The binder covers a largely β-strand surface of TrbH, a conjugal transfer protein from Rhizobium. On one side of this surface, exposed leucines lie among acidic residues around a short turn. On the other, a proline-containing loop leads into a strand whose backbone is available for pairing.

Target sequence: MRSLLLSVIGCLLAGCTTATDGPTASSVSRDLSDPAASAIAGDMVGRLAEQVGPGINKVKFNEDATPFGQAMEAALKAWGYEVVTEQKLDETKRMVALTYGVDDLEGQALVSISAGSIELARAYATSATGASPASPVSVRRN

Starting design, a minibinder of 72 residues: QYNYDFKELKGLSEKQQRPILFFVLKLQMIENPSEETIEEIAEEAIKELRKKKYEADEELFYLILKVLRKNQ

A model of the two together, with the target as the first chain:
């Protein structure tokens, strides 16, 4: 495995999609308990609010019936955002579009959010009763 | 909070890049990581990609190492 000096070239760089820095459509690839989904959504929405600033009051959100999608909607509303699903995206109306991803990695959850020009990610240790951060938050502004 | 440079991974899909971001984030929890630790994390990243059914060879291992070294 540590044959680091071999010059065998794989064709992995011929991927079928252009790489992006955040989720382009919301996806959840692991189950989360309701308490874990709520804890993660609360943490990530709080981090999002720090980055988005006071000028945004509407979030255009993909409809998603998963526990995490529901937790995200609840957390956004609790933070004071209006959550819309069918309104045309219009940045002049203090609105940002939001997508998210939840990935299962080494028994932890990597949670990603893309909202306007802002991309966030954080790893969480999860359980049946909640979740806690397992990494710093990654923030990228496009 | 951290901004990460993933230019070396442009040929990979977003879903392939997320496991690598996870290990970059885990590396941030280690103060002054040794080169051996960085190599072990890259090996863990390869194992995780294989578990998710992505092809992961020596060339990808070297690219992950480069990304980890740039973002520690």
């Amino acid at each position: 495995m540590r044959s680091l000096l071999l010059s065998v070239i794989g064709c992995l760089l011929a991927g079928c999609t252009t790489a992006t820095d955040g989720p382009t459509a919301s996806s959840v690839s692991r189950d989360l308990s309701d308490p874990a989904a709520s804890a993660i959504a609360g943490d990530m929405v709080g981090r999002l609010a720090e980055q988005v600033g006071p000028g945004i009051n509407k979030v255009k959100f993909n409809e998603d019936a998963t526990p995490f999608g529901q937790a995200m909607e609840a957390a956004l509303k609790a933070w004071g955002y209006e959550v819309v699903t069918e309104q045309k995206l219009d940045e002049t109306k203090r609105m940002v579009a939001l997508t998210y991803g939840v990935d299962d990695l080494e028994g932890q959850a990597l949670v990603s959010i893309s909202a306007g020009s802002i991309e966030l990610a954080r790893a969480y240790a999860t359980s049946a009763t909640g979740a806690s951060p397992a990494s710093p938050v990654s923030v990228r502004r496009n | 909070q951290y901004n990460y440079d993933f230019k070396e991974l442009k040929g990979l899909s977003e879903k392939q890049q997320r496991p690598i971001l996870f290990f970059v984030l885990k590396l941030q929890m280690i103060e002054n990581p040794s080169e051996e630790t960085i190599e072990e994390i890259a090996e863990e990243a390869i194992k995780e990609l294989r578990k998710k059914k992505y092809e992961a060879d020596e060339e990808l291992f070297y690219l992950i190492l480069k990304v980890l070294r740039k973002n520690q």

All structures and outcomes here are computed rather than measured, with binding judged from the interfaces of predicted complexes. In the starting model, the binder's N-terminal strand pairs with target V137 and V139, its first helix lies across the site, and its second helix passes target L105 and E106. Each round makes one edit to the baseline, the best design so far, and is compared with it.

Round 1 changes F to I at position 22, in the first helix, where the ring rests against target L105, E106, Q108, L110 and A123. When binding is examined for this variant, the predicted result is a large loss relative to the baseline. No reliable placement on the target emerges. The shorter, β-branched isoleucine probably cannot cover the patch that a flat ring spans.

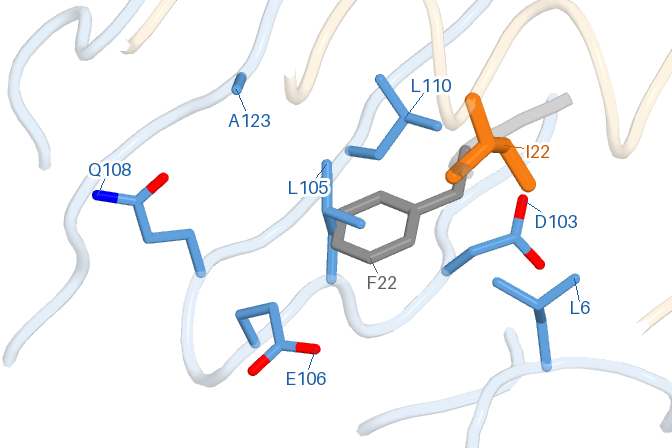
F to I at position 22, with the old side chain in gray, the new one in orange, and target residues including L105, Q108, L110 and A123 in blue. Throughout, dashed lines are the polar contacts of just the one model drawn; a bond that most other predictions lack is treated as absent in the text.

Round 2 changes E to H at position 48, in the second helix. The glutamate touches target L105 and hydrogen-bonds to the backbone of target E106. With histidine in place, the binder is predicted to underperform the baseline. H48 still meets L105, but the hydrogen bond is gone, and binder F22 loses contact with target Q108. The imidazole may fit less well beside the turn and disturb nearby packing.

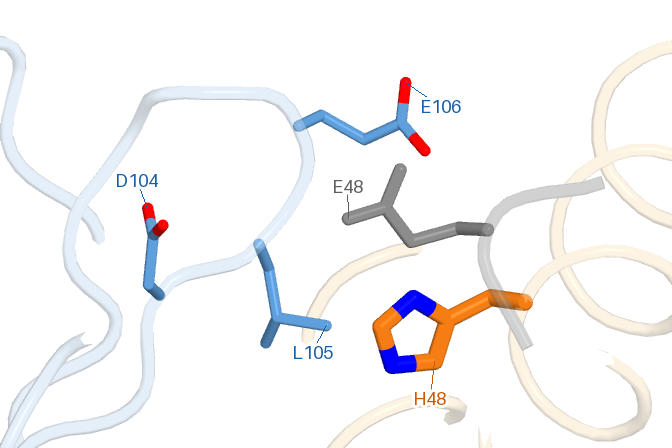
E to H at position 48, beside target D104, L105 and E106.

Round 3 changes F to Y at position 61, a third-helix site with no persistent target contact. By prediction, the edit leaves the binder holding the target about as tightly. The tyrosine also stays clear of the target, so its hydroxyl presumably has little to offer, and the edit is not kept.

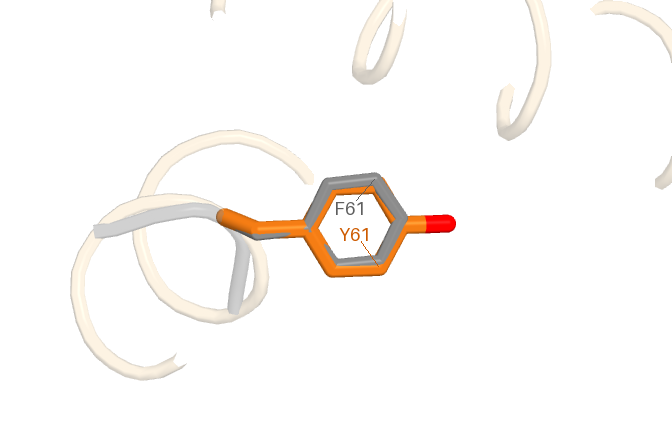
F to Y at position 61, with the old binder superposed on the new pose and no target residue near enough to draw.

Round 4 changes E to W at position 48, again replacing the glutamate that meets target L105 and the E106 backbone. The computed result is a large loss in binding, and the complex has no well-defined arrangement. A bulky indole is likely hard to accommodate so close to the target's turn.

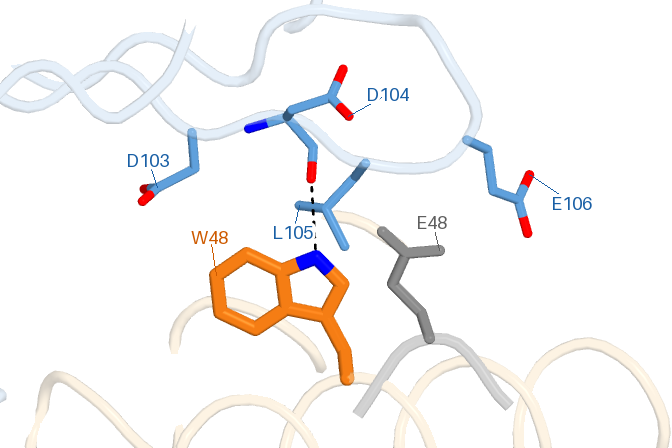
E to W at position 48, with target D103, D104, L105 and E106.

Round 5 changes S to R at position 13, in the loop before the first helix, where serine makes no lasting contact with the target. With arginine in place, modelled binding roughly matches the baseline. The longer, charged side chain finds no consistent partner either, and serine stays.

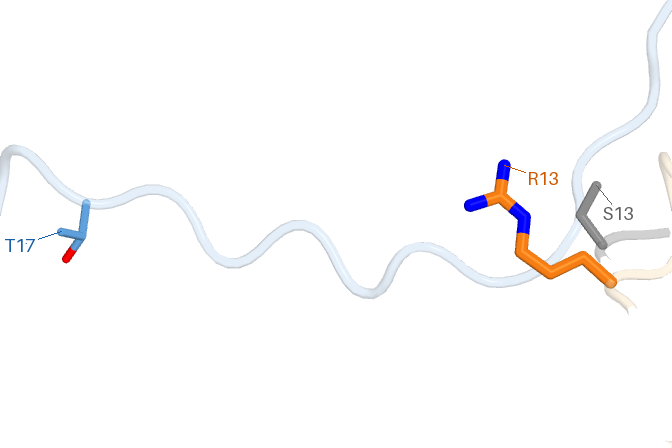
S to R at position 13, shown with target T17.

Round 6 changes L to Q at position 25, a first-helix residue lying against target S135. The edit is expected to leave the binder attached far less tightly, and the variant cannot be placed with confidence. Leucine sits about one helical turn from binder F22 and M29, so a polar amide here plausibly interrupts the nonpolar face that the helix presents to the target.

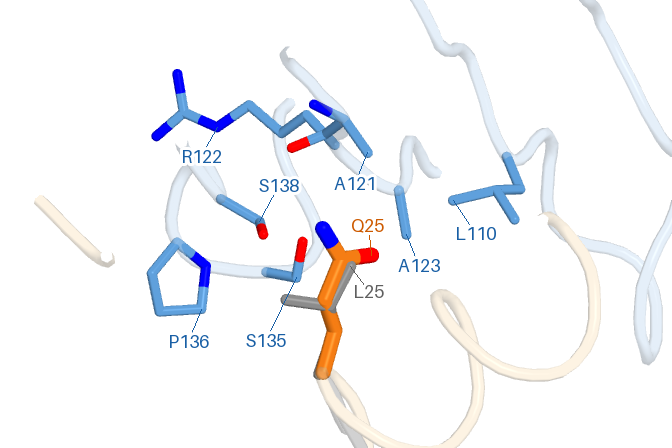
L to Q at position 25, among target residues including L110, A123, S135, P136 and S138.

Round 7 changes E to D at position 14, early in the first helix, where glutamate touches target G22 and P23. The comparison of predicted binding shows near parity with the baseline. Aspartate contacts target G22 and hydrogen-bonds to its backbone but no longer reaches P23. The exchange seems to be an even one, and glutamate is retained.

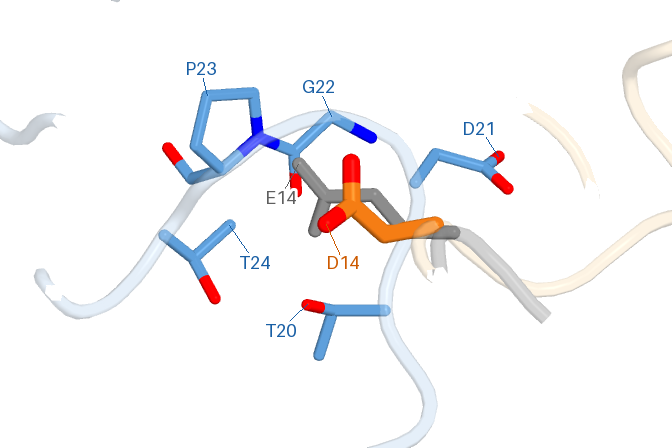
E to D at position 14, beside target residues T20 through T24.

Round 8 changes M to Q at position 29, late in the first helix, where methionine lies over target S135 and P136. With glutamine in place, the binder is predicted to fall far short of the baseline. Q29 hydrogen-bonds to the backbone of target A134, the earlier packing disappears, and the binder shifts on the target. The cost may come from that repositioning more than from the absence of methionine itself.

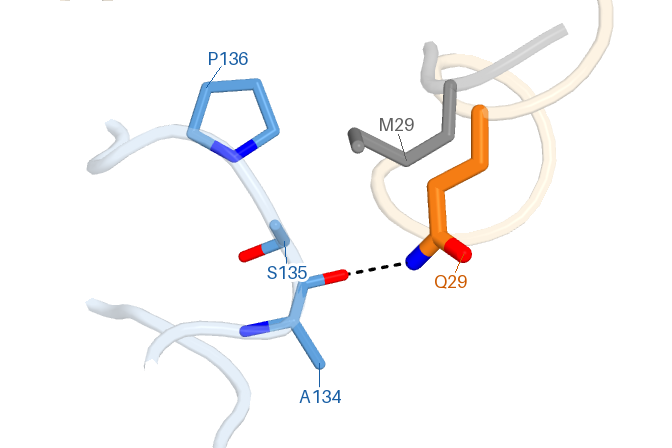
M to Q at position 29, with target A134, S135 and P136.

Round 9 changes F to M at position 22, replacing the ring that spans target L105, E106, Q108, L110 and A123. In the prediction, this leaves the binder holding on much more weakly, with no dependable bound arrangement. Methionine is flexible and unbranched yet shares the fate of isoleucine, which suggests that this patch calls for an aromatic shape as well as hydrophobicity.

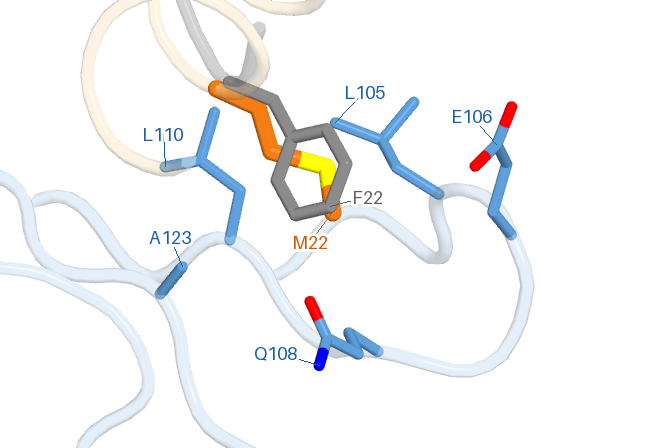
F to M at position 22, with target L105, E106, Q108, L110 and A123.

Round 10 changes P to W at position 19, where the first helix meets target L105. Modelled binding shows a large loss relative to the baseline, and the binder's placement becomes uncertain. Proline is compact, and tryptophan probably needs more room than the helix has against this leucine.

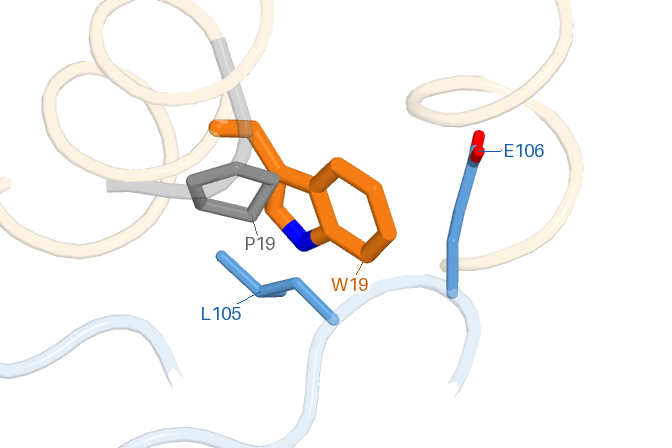
P to W at position 19, beside target L105 and E106.

Round 11 changes Y to I at position 62, in the third helix and without a regular partner on the target. With isoleucine in place, the binder appears to match the baseline in computed binding. Its position on the target shifts, but I62 remains outside the interface, and the edit is not carried forward.

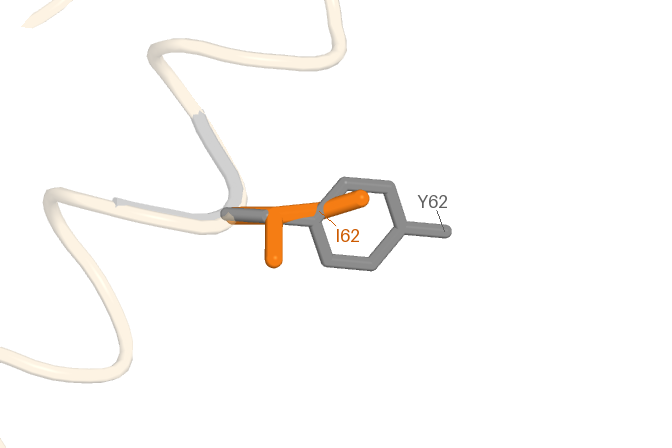
Y to I at position 62, with the old binder overlaid on the new pose and no target residue within drawing distance.

Round 12 changes E to W at position 36, a second-helix residue with no sustained target contact. The edit is predicted to leave binding far weaker, and no trustworthy model of the complex results. The contacts do not explain this loss, although an effect on the binder's own fold is possible.

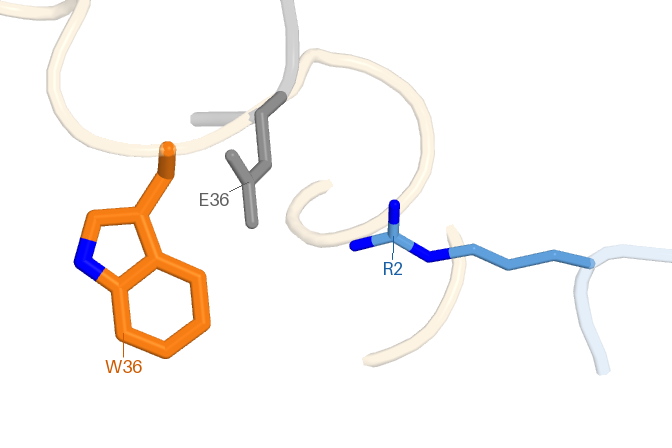
E to W at position 36, with the variant superposed on the earlier design's pose and target R2 drawn.

Round 13 changes Y to F at position 2, in the binder's strand. The tyrosine leans on target P136, while its backbone pairs with target V137 and V139. When binding is examined, the predicted result is a gain over the baseline. F2 keeps the pairing and now rests on target S138. Binder Y4 adds packing and backbone hydrogen bonding with target V139, and binder L25 reaches S138. Removing the hydroxyl may let the strand settle into a longer pairing. This variant becomes the baseline.

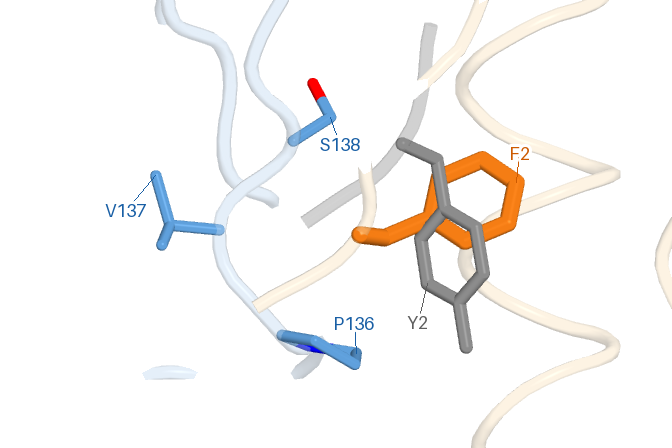
Y to F at position 2, alongside target P136, V137 and S138.

Round 14 changes E to R at position 44, where the second helix holds a negative charge close to that of target E106. With arginine in place, the binder is predicted to outbind the baseline. R44 forms a salt bridge with E106, and turning repulsion into attraction is the likely benefit. Binder K26 gives up the bridge it makes to E106 in the F2 design and hydrogen-bonds to target Q108. Binder E48 regains its hydrogen bond to the E106 backbone, though this brings their like charges close. The new baseline carries both F2 and R44.

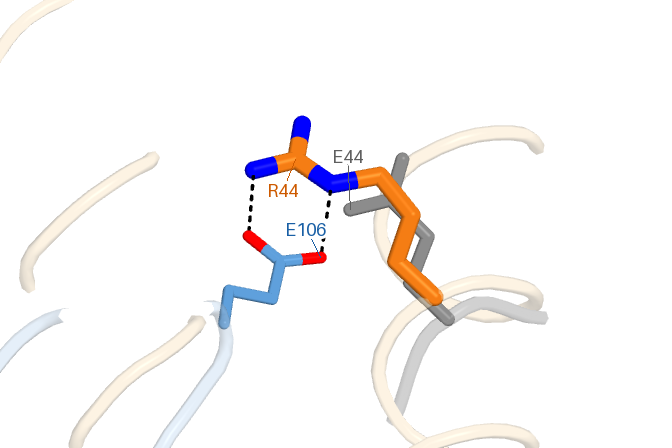
E to R at position 44, next to target E106.

Round 15 changes E to T at position 48. In this baseline, the glutamate touches target L105 and E106, bonding to the backbone of E106 while lying near its negative charge. The edit is expected to leave binding about as tight. Threonine only grazes the two residues, so relief from repulsion may offset the lost contacts. Its small size may also suit the site better than histidine or tryptophan, though those were tried on the starting design. E48 stays.

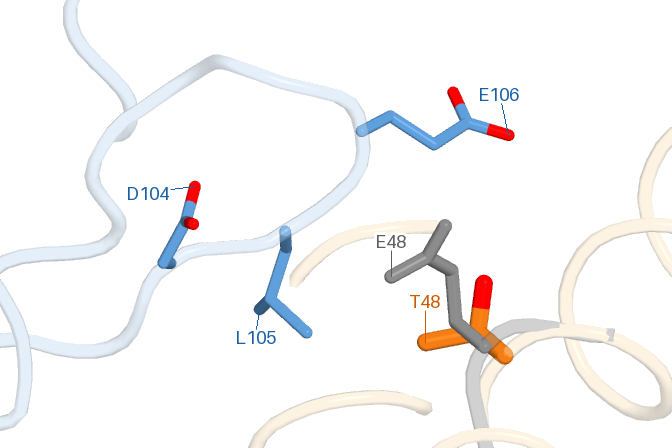
E to T at position 48, with target D104, L105 and E106.

Round 16 changes M to E at position 29, replacing the methionine over target S135 and P136. The computed result for binding is approximate parity with the baseline. Glutamate makes only glancing contact with target A134, S135 and P136, so methionine's packing seems dispensable in this design. The contacts do not show why glutamine fared so differently, though F2 and R44 may now steady the complex. M29 is retained.

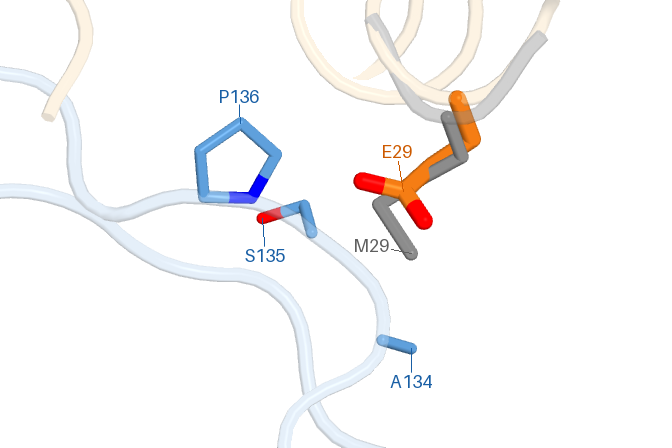
M to E at position 29, beside target A134, S135 and P136.

Round 17 changes F to Y at position 22, whose ring now sits on target L105, Q108, L110 and A123. With tyrosine in place, the binder appears about level with the baseline in predicted binding. Y22 lies against target L105, E106, L110 and A123 and hydrogen-bonds to E106 and Q108, while binder Y4 loses its packing and backbone pairing with target V139. The ring probably preserves the fit that isoleucine and methionine lack, with the new bonds balanced by the loss along the strand. The baseline keeps F22.

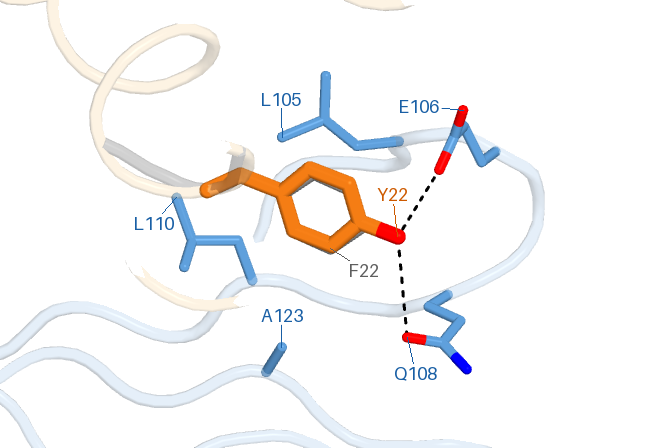
F to Y at position 22, with the old binder laid over the new pose and target L105, E106, Q108, L110 and A123 drawn.

The best design overall is that of round 14, which combines Y to F at position 2 with E to R at position 44. It ranks far above the starting design in predicted binding, and its interface is modelled with confidence.

Final sequence: QFNYDFKELKGLSEKQQRPILFFVLKLQMIENPSEETIEEIAERAIKELRKKKYEADEELFYLILKVLRKNQ

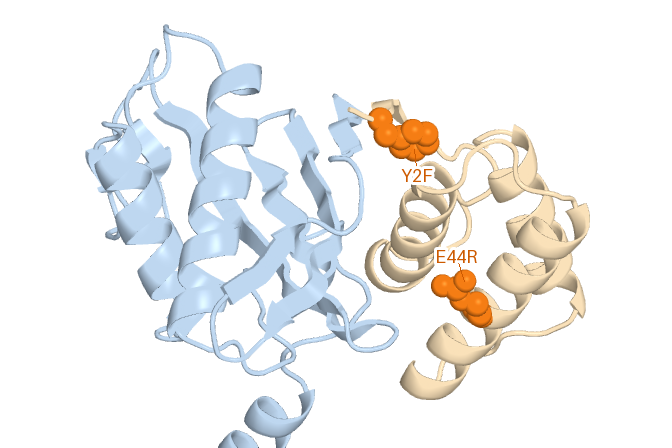
The whole final complex, with the target in pale blue, the binder in pale orange, and the edited side chains F2 and R44 as orange spheres.

Against this target, the predictions favor a binder that pairs a strand with target V137 and V139 and lays a nonpolar helix face across the neighboring sheet. In the binder's strand, phenylalanine is preferred to tyrosine at position 2, with Y4 extending the pairing. On the helix, they favor an aromatic ring, F or Y, at position 22 over target L105, L110 and A123, flanked by the compact P19 and the nonpolar L25. They also favor positive charge facing the acidic residues around the turn: binder R44 pairs with target E106, and binder R18, which no round tests, pairs with target D103.

The substitutions to avoid, by these predictions, are aliphatic side chains at binder position 22, glutamine at 25, tryptophan at 19 or 36, and histidine or tryptophan at 48. Glutamine at 29 is also strongly disfavored in the starting design, although the improved design tolerates glutamate there, as it does threonine at 48. The edits tried at positions 13, 14, 61 and 62, at the rim of the interface or away from it, make little predicted difference.